# Side-chain requirements of a nanobody designed against a PemK/MazF toxin

The starting design is a 124-residue nanobody that rests its CDR3 loop across strands and loops of a type II toxin-antitoxin PemK/MazF family toxin from Acidimicrobiia. Every structure and binding outcome described here is a computed prediction rather than a measurement.

Target sequence: MDGRSPLTAAAGDIWLADRGEEARRLVFVISDSRFHRLAERAIVAPVLLTAPVPPRPWHIPLTENRAVAVNQLGTLAIDRLLERVEWAGAETLRQARRAVRAITS

Starting design: QVQLQESGGGLVQAGGSLKLSCTASGLTFSSYAMGWFRQIARKKREFVASISSSGGTTNYLDSVKGRFIISRDDAKNTLYLQMNSLKPEDTAVYYCAATDLSTRLRHDAVYAYWGQGTQVTVSS

Structure prediction before any mutation:
């Protein structure tokens, strides 16, 4: 159920991911589930476990300590999403997508 | 600046006991979940135990369950690991770690802050 299938990943989710790096990382999912099913990939941004000081407009707060770094967008195969950690909430997703639009338009 | 400092490691014979401590500074300790991890050279870091910020929920690696006890003293900003009935396979560097997450505490990727580690060596 939680973290069982990466095809259940939805926009706004935070997942433990294997990005081909030495250590696994937390990622925030920006792409929606329709894209995941069609492309077998997800568009993600890393979750920073310690938020930068000072924060930049592309750092979307999750808590006082954690942030999504939307300036570091990437893609990964959907099967690299290993386990769902939490849903970050509709407002966080809106802010992240708004920030993506701001830095790409 | 957050700092985690482990202590209490050392050499002990199989069947013996050790108590590890981890003193935290630079954070509001009661708001953090805490964990212990261990690492043998050239192997992946392994989860040992975790405790929620409230202290009400603990988790253990199966092979240490019933032998190790995680606890916290929020007044002293200190995390503990009581290790009993030690076996040679418990030999490792033990690390404490902290996170403000409340779930998935078995995964090292969720922990923001880490200590430098303390060596535990169990001789047969």
């Amino acid at each position: 159920m939680d973290g069982r299938s990466p095809l259940t990943a939805a926009a706004g989710d935070i997942w433990l991911a294997d990005r081909g790096e030495e250590a696994r990382r937390l990622v925030f999912v920006i792409s929606d589930s329709r894209f995941h099913r069609l492309a077998e990939r997800a568009i993600v941004a890393p979750v920073l476990l310690t938020a930068p000081v000072p924060p930049r407009p592309w750092h979307i707060p999750l808590t006082e300590n954690r942030a999504v770094a939307v300036n570091q967008l990437g893609t990964l195969a959907i099967d690299r999403l290993l386990e769902r950690v939490e849903w970050a909430g509709a407002e966080t997703l809106r802010q992240a997508r708004r920030a993506v639009r701001a830095i790409t338009s | 600046q957050v700092q985690l400092q482990e202590s209490g490691g050392g050499l002990v014979q199989a069947g013996g006991s050790l108590k590890l401590s981890c003193t935290a500074s630079g954070l509001t300790f009661s708001s953090y979940a805490m964990g212990w991890f261990r690492q043998i050279a050239r192997k992946k870091r392994e989860f040992v135990a975790s405790i929620s910020s409230s202290g009400g929920t603990t988790n253990y690696l199966d092979s240490v369950k019933g032998r190790f006890i995680i606890s916290r003293d929020d007044a002293k900003n200190t995390l503990y690991l009581q290790m009993n009935s030690l076996k040679p396979e418990d030999t490792a560097v033990y690390y404490c770690a902290a996170t403000d997450l409340s779930t998935r505490l078995r995964h090292d990727a969720v922990y923001a802050y880490w200590g430098q580690g303390t060596q535990v060596t169990v001789s047969s």

Residues are numbered sequentially along each chain, not by an antibody scheme. In CDR3, binder Asp100 forms a salt bridge with target Arg66 and hydrogen bonds with target Thr63 and Asn65, while binder Leu101 lies against the same arginine. Binder Arg104 pairs with target Glu83, touches target Val85 and bonds to the backbone of target Arg84. Binder His107 also hydrogen-bonds to that glutamate and rests on target Leu16.

Further along, binder Val110, Ala112 and Tyr113 meet target Leu26, Leu49 and Thr50, respectively. Outside this loop, binder Tyr32 in CDR1 hydrogen-bonds to target Asn65, and framework Lys44 sits near the similarly charged target Arg24. Each round mutates the parent, the best binder so far.

## Round 1: Asp100→Glu/His107→Met/Tyr113→Thr

With these three mutations, predicted binding is far weaker. Glutamate lengthens the acid facing target Arg66, methionine gives up the ring that bonds to target Glu83, and threonine offers target Thr50 less surface. The variant cannot be placed reliably, so any of these changes could be responsible.

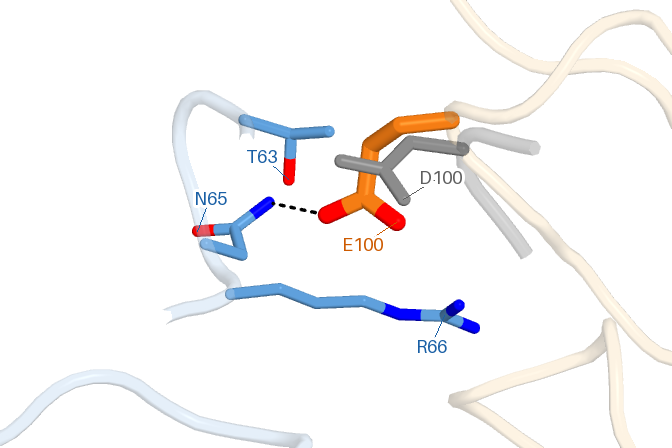
Binder Asp100→Glu beside target Thr63, Asn65 and Arg66, with the old side chain gray, the new one orange and target residues blue. Throughout, dashed lines are the polar contacts of just the one model drawn; the text follows the consensus of the predictions, so the two can differ.

## Round 2: Tyr32→Met/Asp100→Ser/Ala109→Ser

This combination ranks far worse than the parent, and its binding geometry is uncertain. Binder Ser100 has no charge to pair with target Arg66, and Met32 lacks tyrosine's hydroxyl for bonding to target Asn65. Binder Ser109 adds polarity where alanine only grazes a patch including target Leu16 and Leu26.

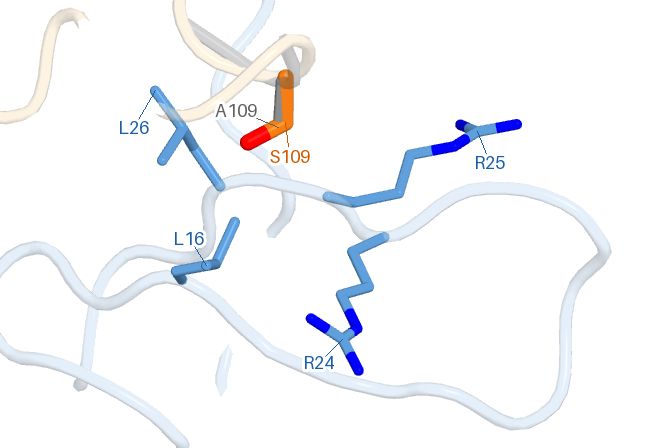
Binder Ala109→Ser, overlaid on the parent's pose, near target Leu16, Arg24, Arg25 and Leu26.

## Round 3: Asp100→Asn/Leu101→His/His107→Tyr

The triple mutant is predicted to bind more weakly. Without a dependable structure, the reasons are inferred: asparagine keeps aspartate's shape but cannot form the salt bridge to target Arg66, and binder His101 puts a polar ring against that arginine. Tyrosine may also be too long to reproduce the bond from binder His107 to target Glu83.

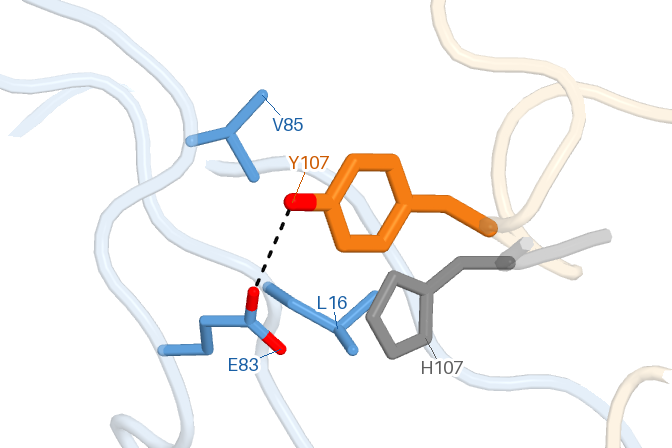
Binder His107→Tyr with target Leu16, Glu83 and Val85.

## Round 4: Thr103→Ile/Arg104→Asp/His107→Phe

Predicted affinity is much lower with these mutations. Binder Asp104 puts an acid where arginine pairs with target Glu83, and Phe107 cannot hydrogen-bond to it; Ile103 replaces a threonine that just brushes target Val85. Repulsion and lost bonds at the glutamate are plausible causes, though no reliable arrangement emerges.

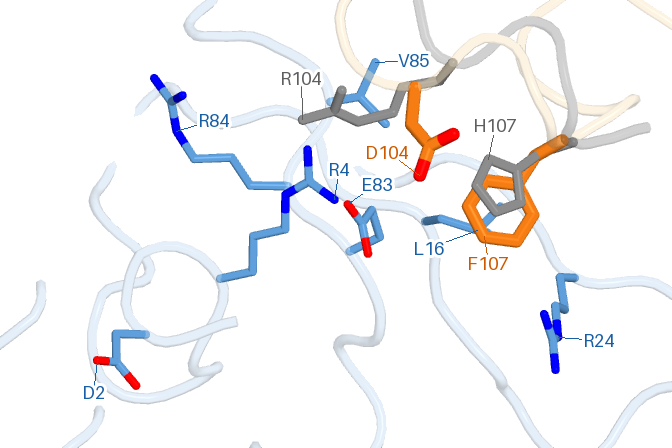
Binder Arg104→Asp/His107→Phe among target residues including Leu16, Glu83, Arg84 and Val85.

## Round 5: Leu101→Val/Arg104→Ser/Tyr111→Trp

This variant is predicted to bind more tightly and becomes the parent. Binder Val101 still leans on target Arg66, and Trp111, like the tyrosine, scarcely reaches target Leu49. Binder Ser104 replaces the arginine's salt bridge and other contacts with a hydrogen bond to target Glu83, against which binder His107 no longer packs.

These contacts do not explain the gain, but they show that the arginine is dispensable in this setting. In the new parent, binder Ala109 rests on target Arg24, and binder Asp100 is centred on target Thr63 and Arg66.

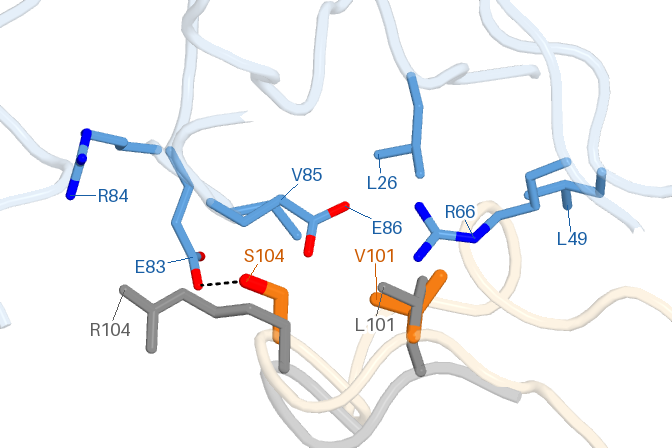
Binder Leu101→Val/Arg104→Ser with target residues including Arg66, Glu83 and Val85.

## Round 6: Val101→Ile/Val110→Phe

Enlarging both valines makes predicted binding far weaker. In the parent, binder Val101 meets target Arg66 and binder Val110 meets target Leu26. The replacements remain hydrophobic, which suggests crowding, but the variant's position is too uncertain to confirm it.

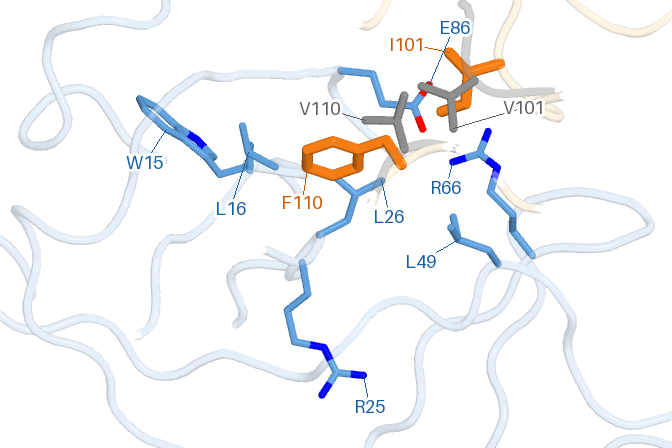
Binder Val101→Ile/Val110→Phe, overlaid on the parent's pose, near target Leu16, Leu26, Leu49 and Arg66.

## Round 7: Tyr32→Leu/Asp100→Glu

This pair ranks far worse, with no well-defined complex. Binder Leu32 cannot make a side-chain hydrogen bond to target Asn65. The extra methylene of binder Glu100 may displace the carboxylate from its seat between target Thr63 and Arg66, despite preserving its charge.

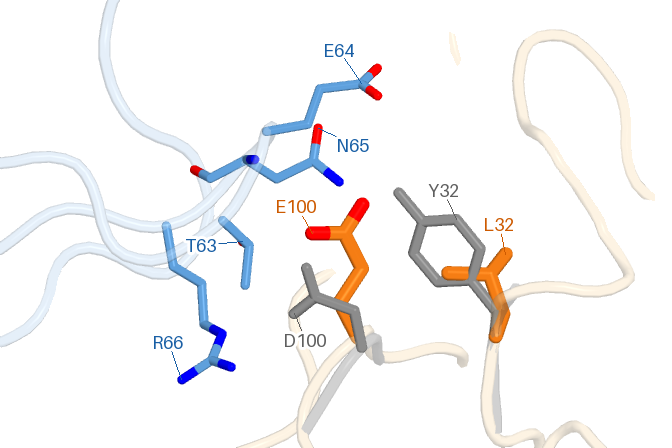
Binder Tyr32→Leu/Asp100→Glu, overlaid on the parent's pose, beside target Thr63, Glu64, Asn65 and Arg66.

## Round 8: Val101→Ile/Tyr113→His

Together these mutations lower predicted affinity. Binder Ile101 retains the contact with target Arg66, whereas His113 hardly reaches target Thr50, against which the tyrosine lies. The smaller ring is the visible suspect, although a cost from isoleucine cannot be excluded.

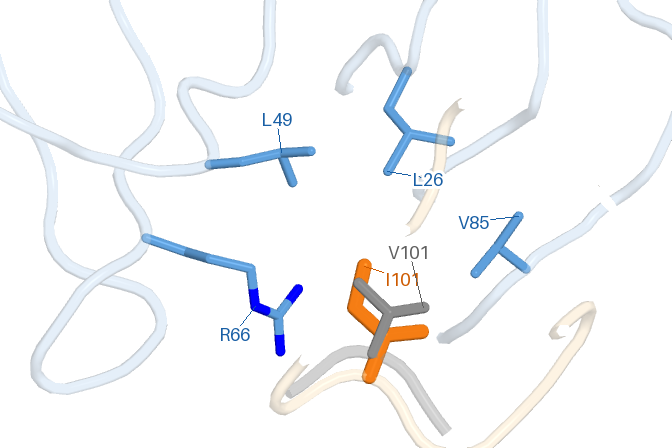
Binder Val101→Ile with target Leu26, Leu49, Arg66 and Val85.

## Round 9: Tyr32→Pro/Asp100→Glu

The double mutant is predicted to bind much more weakly. Proline removes the side chain that bonds to target Asn65 and may distort CDR1, while glutamate again lengthens the acid facing target Arg66. No trustworthy structure separates these effects.

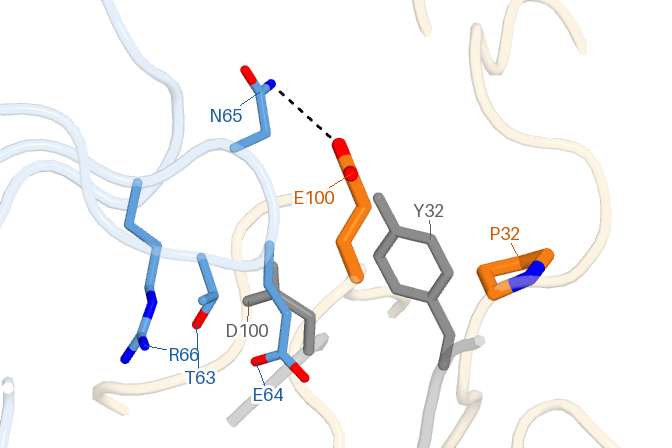
Binder Tyr32→Pro/Asp100→Glu beside target Thr63, Glu64, Asn65 and Arg66.

## Round 10: Val101→Ala/Ser104→Thr/Ala109→Met

These mutations rank far worse and leave the binding mode unresolved. Binder Ala101 offers target Arg66 less surface, and Thr104 adds a methyl beside the hydroxyl that bonds to target Glu83. Binder Met109 may be too long for the space alanine occupies against target Arg24.

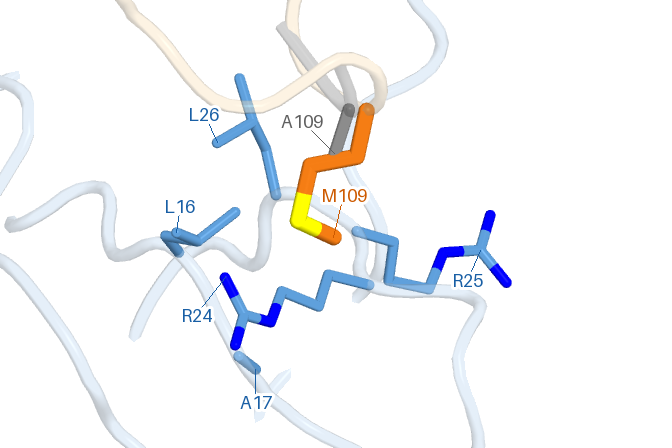
Binder Ala109→Met, overlaid on the parent's pose, near target Leu16, Ala17, Arg24, Arg25 and Leu26.

## Round 11: Ser102→Lys/Asp108→Glu

Predicted binding is stronger with this pair, and both mutations are carried forward. Neither binder position touches the target consistently, before or after, so contacts do not account for the result. An indirect effect on the shape or charge of CDR3 is possible.

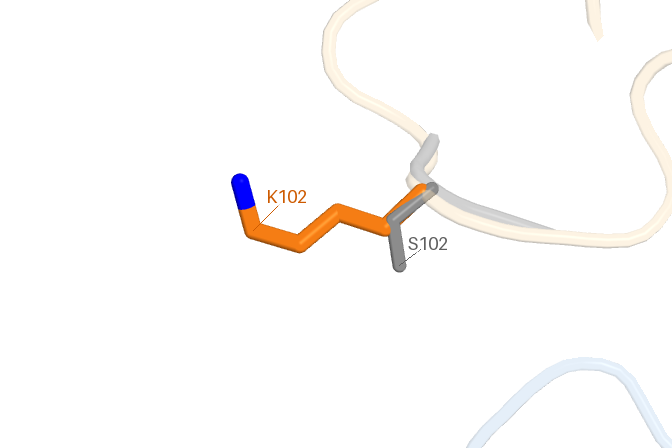
Binder Ser102→Lys, with no target residue near enough to be drawn.

## Round 12: Tyr32→Leu/Ala112→Val/Tyr113→Leu

Against the new parent, this variant has far lower predicted affinity. Binder Leu32 lacks a polar group for target Asn65, Val112 adds branching against target Leu49, and Leu113 removes the aromatic face from target Thr50. Its placement is unreliable, so each remains only a candidate cause.

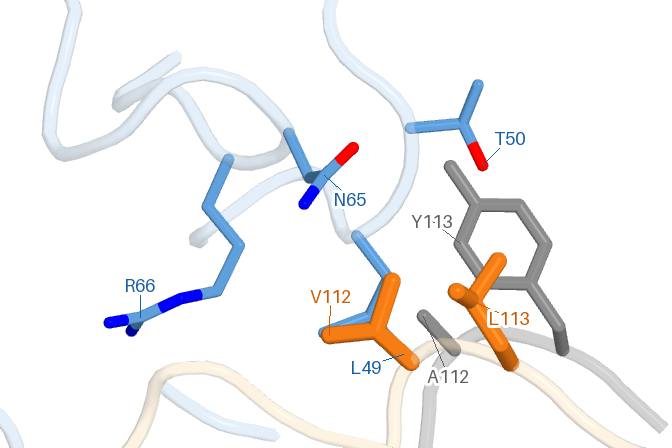
Binder Ala112→Val/Tyr113→Leu with target Leu49, Thr50, Asn65 and Arg66.

## Round 13: Asp100→Glu/Val101→Tyr

These neighbouring mutations rank worse than the parent. Binder Glu100 keeps the hydrogen bond to target Thr63 and the salt bridge to target Arg66, while Tyr101 touches that arginine and extends to target Val85 and Glu86.

Elsewhere, the interface shifts. Binder Val110 gains a backbone hydrogen bond to target Arg66, and binder Tyr113 meets target Asn65, but binder Tyr32, Ala109 and Val110 lose their respective contacts with target Asn65, Arg24 and Leu26. The larger side chains seem to fit locally at the expense of other contacts.

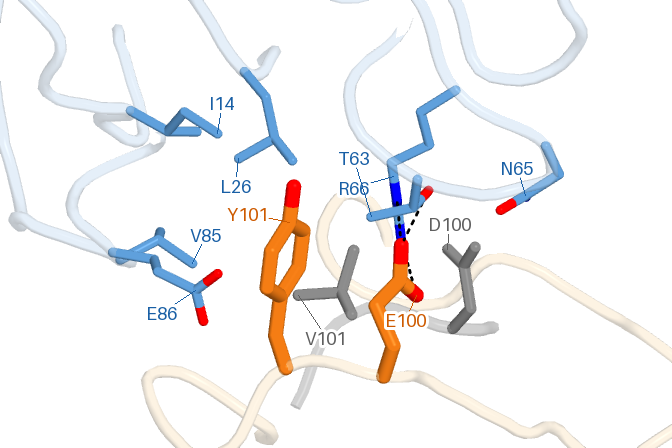
Binder Asp100→Glu/Val101→Tyr among target residues including Thr63, Arg66, Val85 and Glu86.

## Round 14: Asp100→Ser/Tyr113→Asn

With these two mutations, predicted binding is much weaker. Serine cannot form the salt bridge to target Arg66, and asparagine has no ring to lay against target Thr50. Weakening both ends of CDR3 may explain why no convincing complex is obtained.

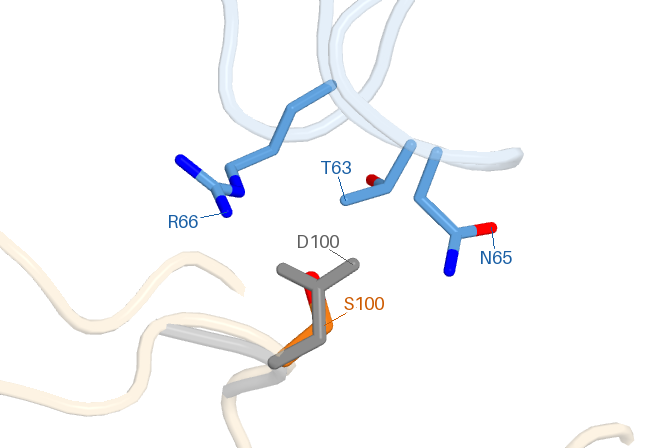
Binder Asp100→Ser, overlaid on the parent's pose, beside target Thr63, Asn65 and Arg66.

## Round 15: Ser104→Leu/Ala112→Leu

The double leucine variant ranks far worse. Binder Leu104 exchanges the hydrogen bond to target Glu83 for packing against target Glu83 and Val85, and binder Leu112 reaches target Asn65 as well as Leu49.

New hydrogen bonds join the backbone of binder Val110 to target Arg66 and binder Tyr113 to target Asn65. However, binder Val101 leaves target Arg66 and binder Tyr113 leaves target Thr50, suggesting that the added bulk pushes the loop out of position.

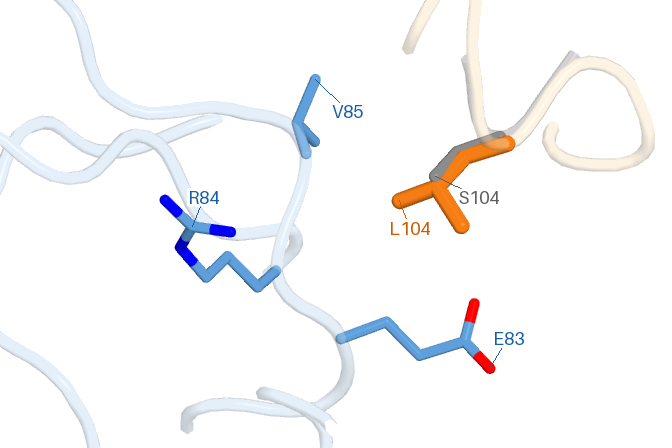
Binder Ser104→Leu with target Glu83, Arg84 and Val85.

## Round 16: Tyr32→Gln/Thr103→Arg

Predicted affinity is higher with this pair, and both mutations are kept. Binder Gln32 only grazes target Asn65, losing the tyrosine's hydrogen bond. Binder Arg103 gives up the bond that threonine makes to the backbone of target Val85 in the parent, and approaches the like charge of target Arg84. Both changes look unfavorable, so the contacts leave the improvement unexplained.

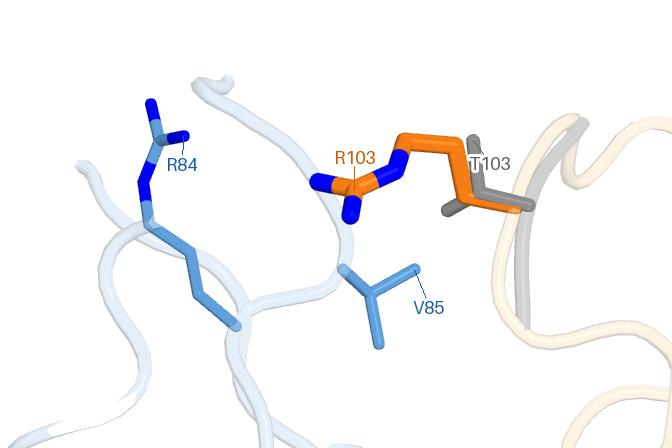
Binder Thr103→Arg beside target Arg84 and Val85.

## The final design and what the target favors

The best design is that of round 16, which ranks far better than the start and has a confidently modelled interface. It carries Tyr32→Gln/Leu101→Val/Ser102→Lys/Thr103→Arg/Arg104→Ser/Asp108→Glu/Tyr111→Trp.

Final sequence: QVQLQESGGGLVQAGGSLKLSCTASGLTFSSQAMGWFRQIARKKREFVASISSSGGTTNYLDSVKGRFIISRDDAKNTLYLQMNSLKPEDTAVYYCAATDVKRSLRHEAVWAYWGQGTQVTVSS

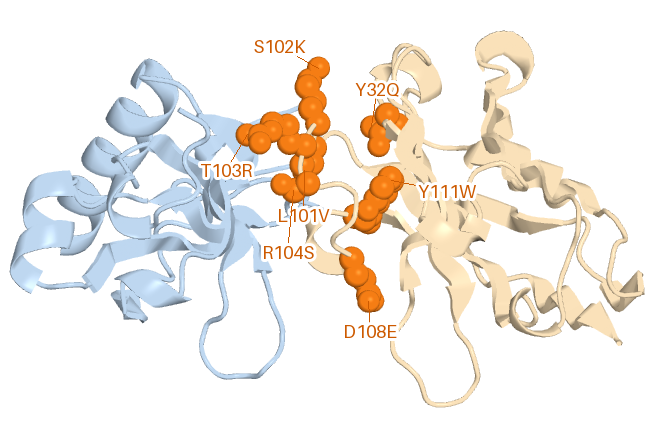
The final complex, with the target pale blue, the binder pale orange and side chains that differ from the start as orange spheres.

Because no mutation is tested alone, the preferences at individual positions are inferences. The predictions favor an interface carried by CDR3, with a short acid, binder Asp100, engaging target Thr63 and Arg66 and a compact hydrophobic Val101 beside it. They favor hydrogen-bonding partners for target Glu83, supplied by binder Ser104 and His107, with the histidine also covering target Leu16. Small nonpolar side chains at binder positions 109, 110 and 112 suit target Arg24, Leu26 and Leu49, and the broad ring of binder Tyr113 suits target Thr50.

Binder positions 32, 102, 103, 108 and 111 allow at least some change. The predictions argue against replacing binder Asp100, His107 or Tyr113, since every variant that does so ranks worse. They also disfavor enlarging binder Val101, Ser104, Ala109, Val110 or Ala112, where added bulk can make new contacts while costing those that appear to seat the loop.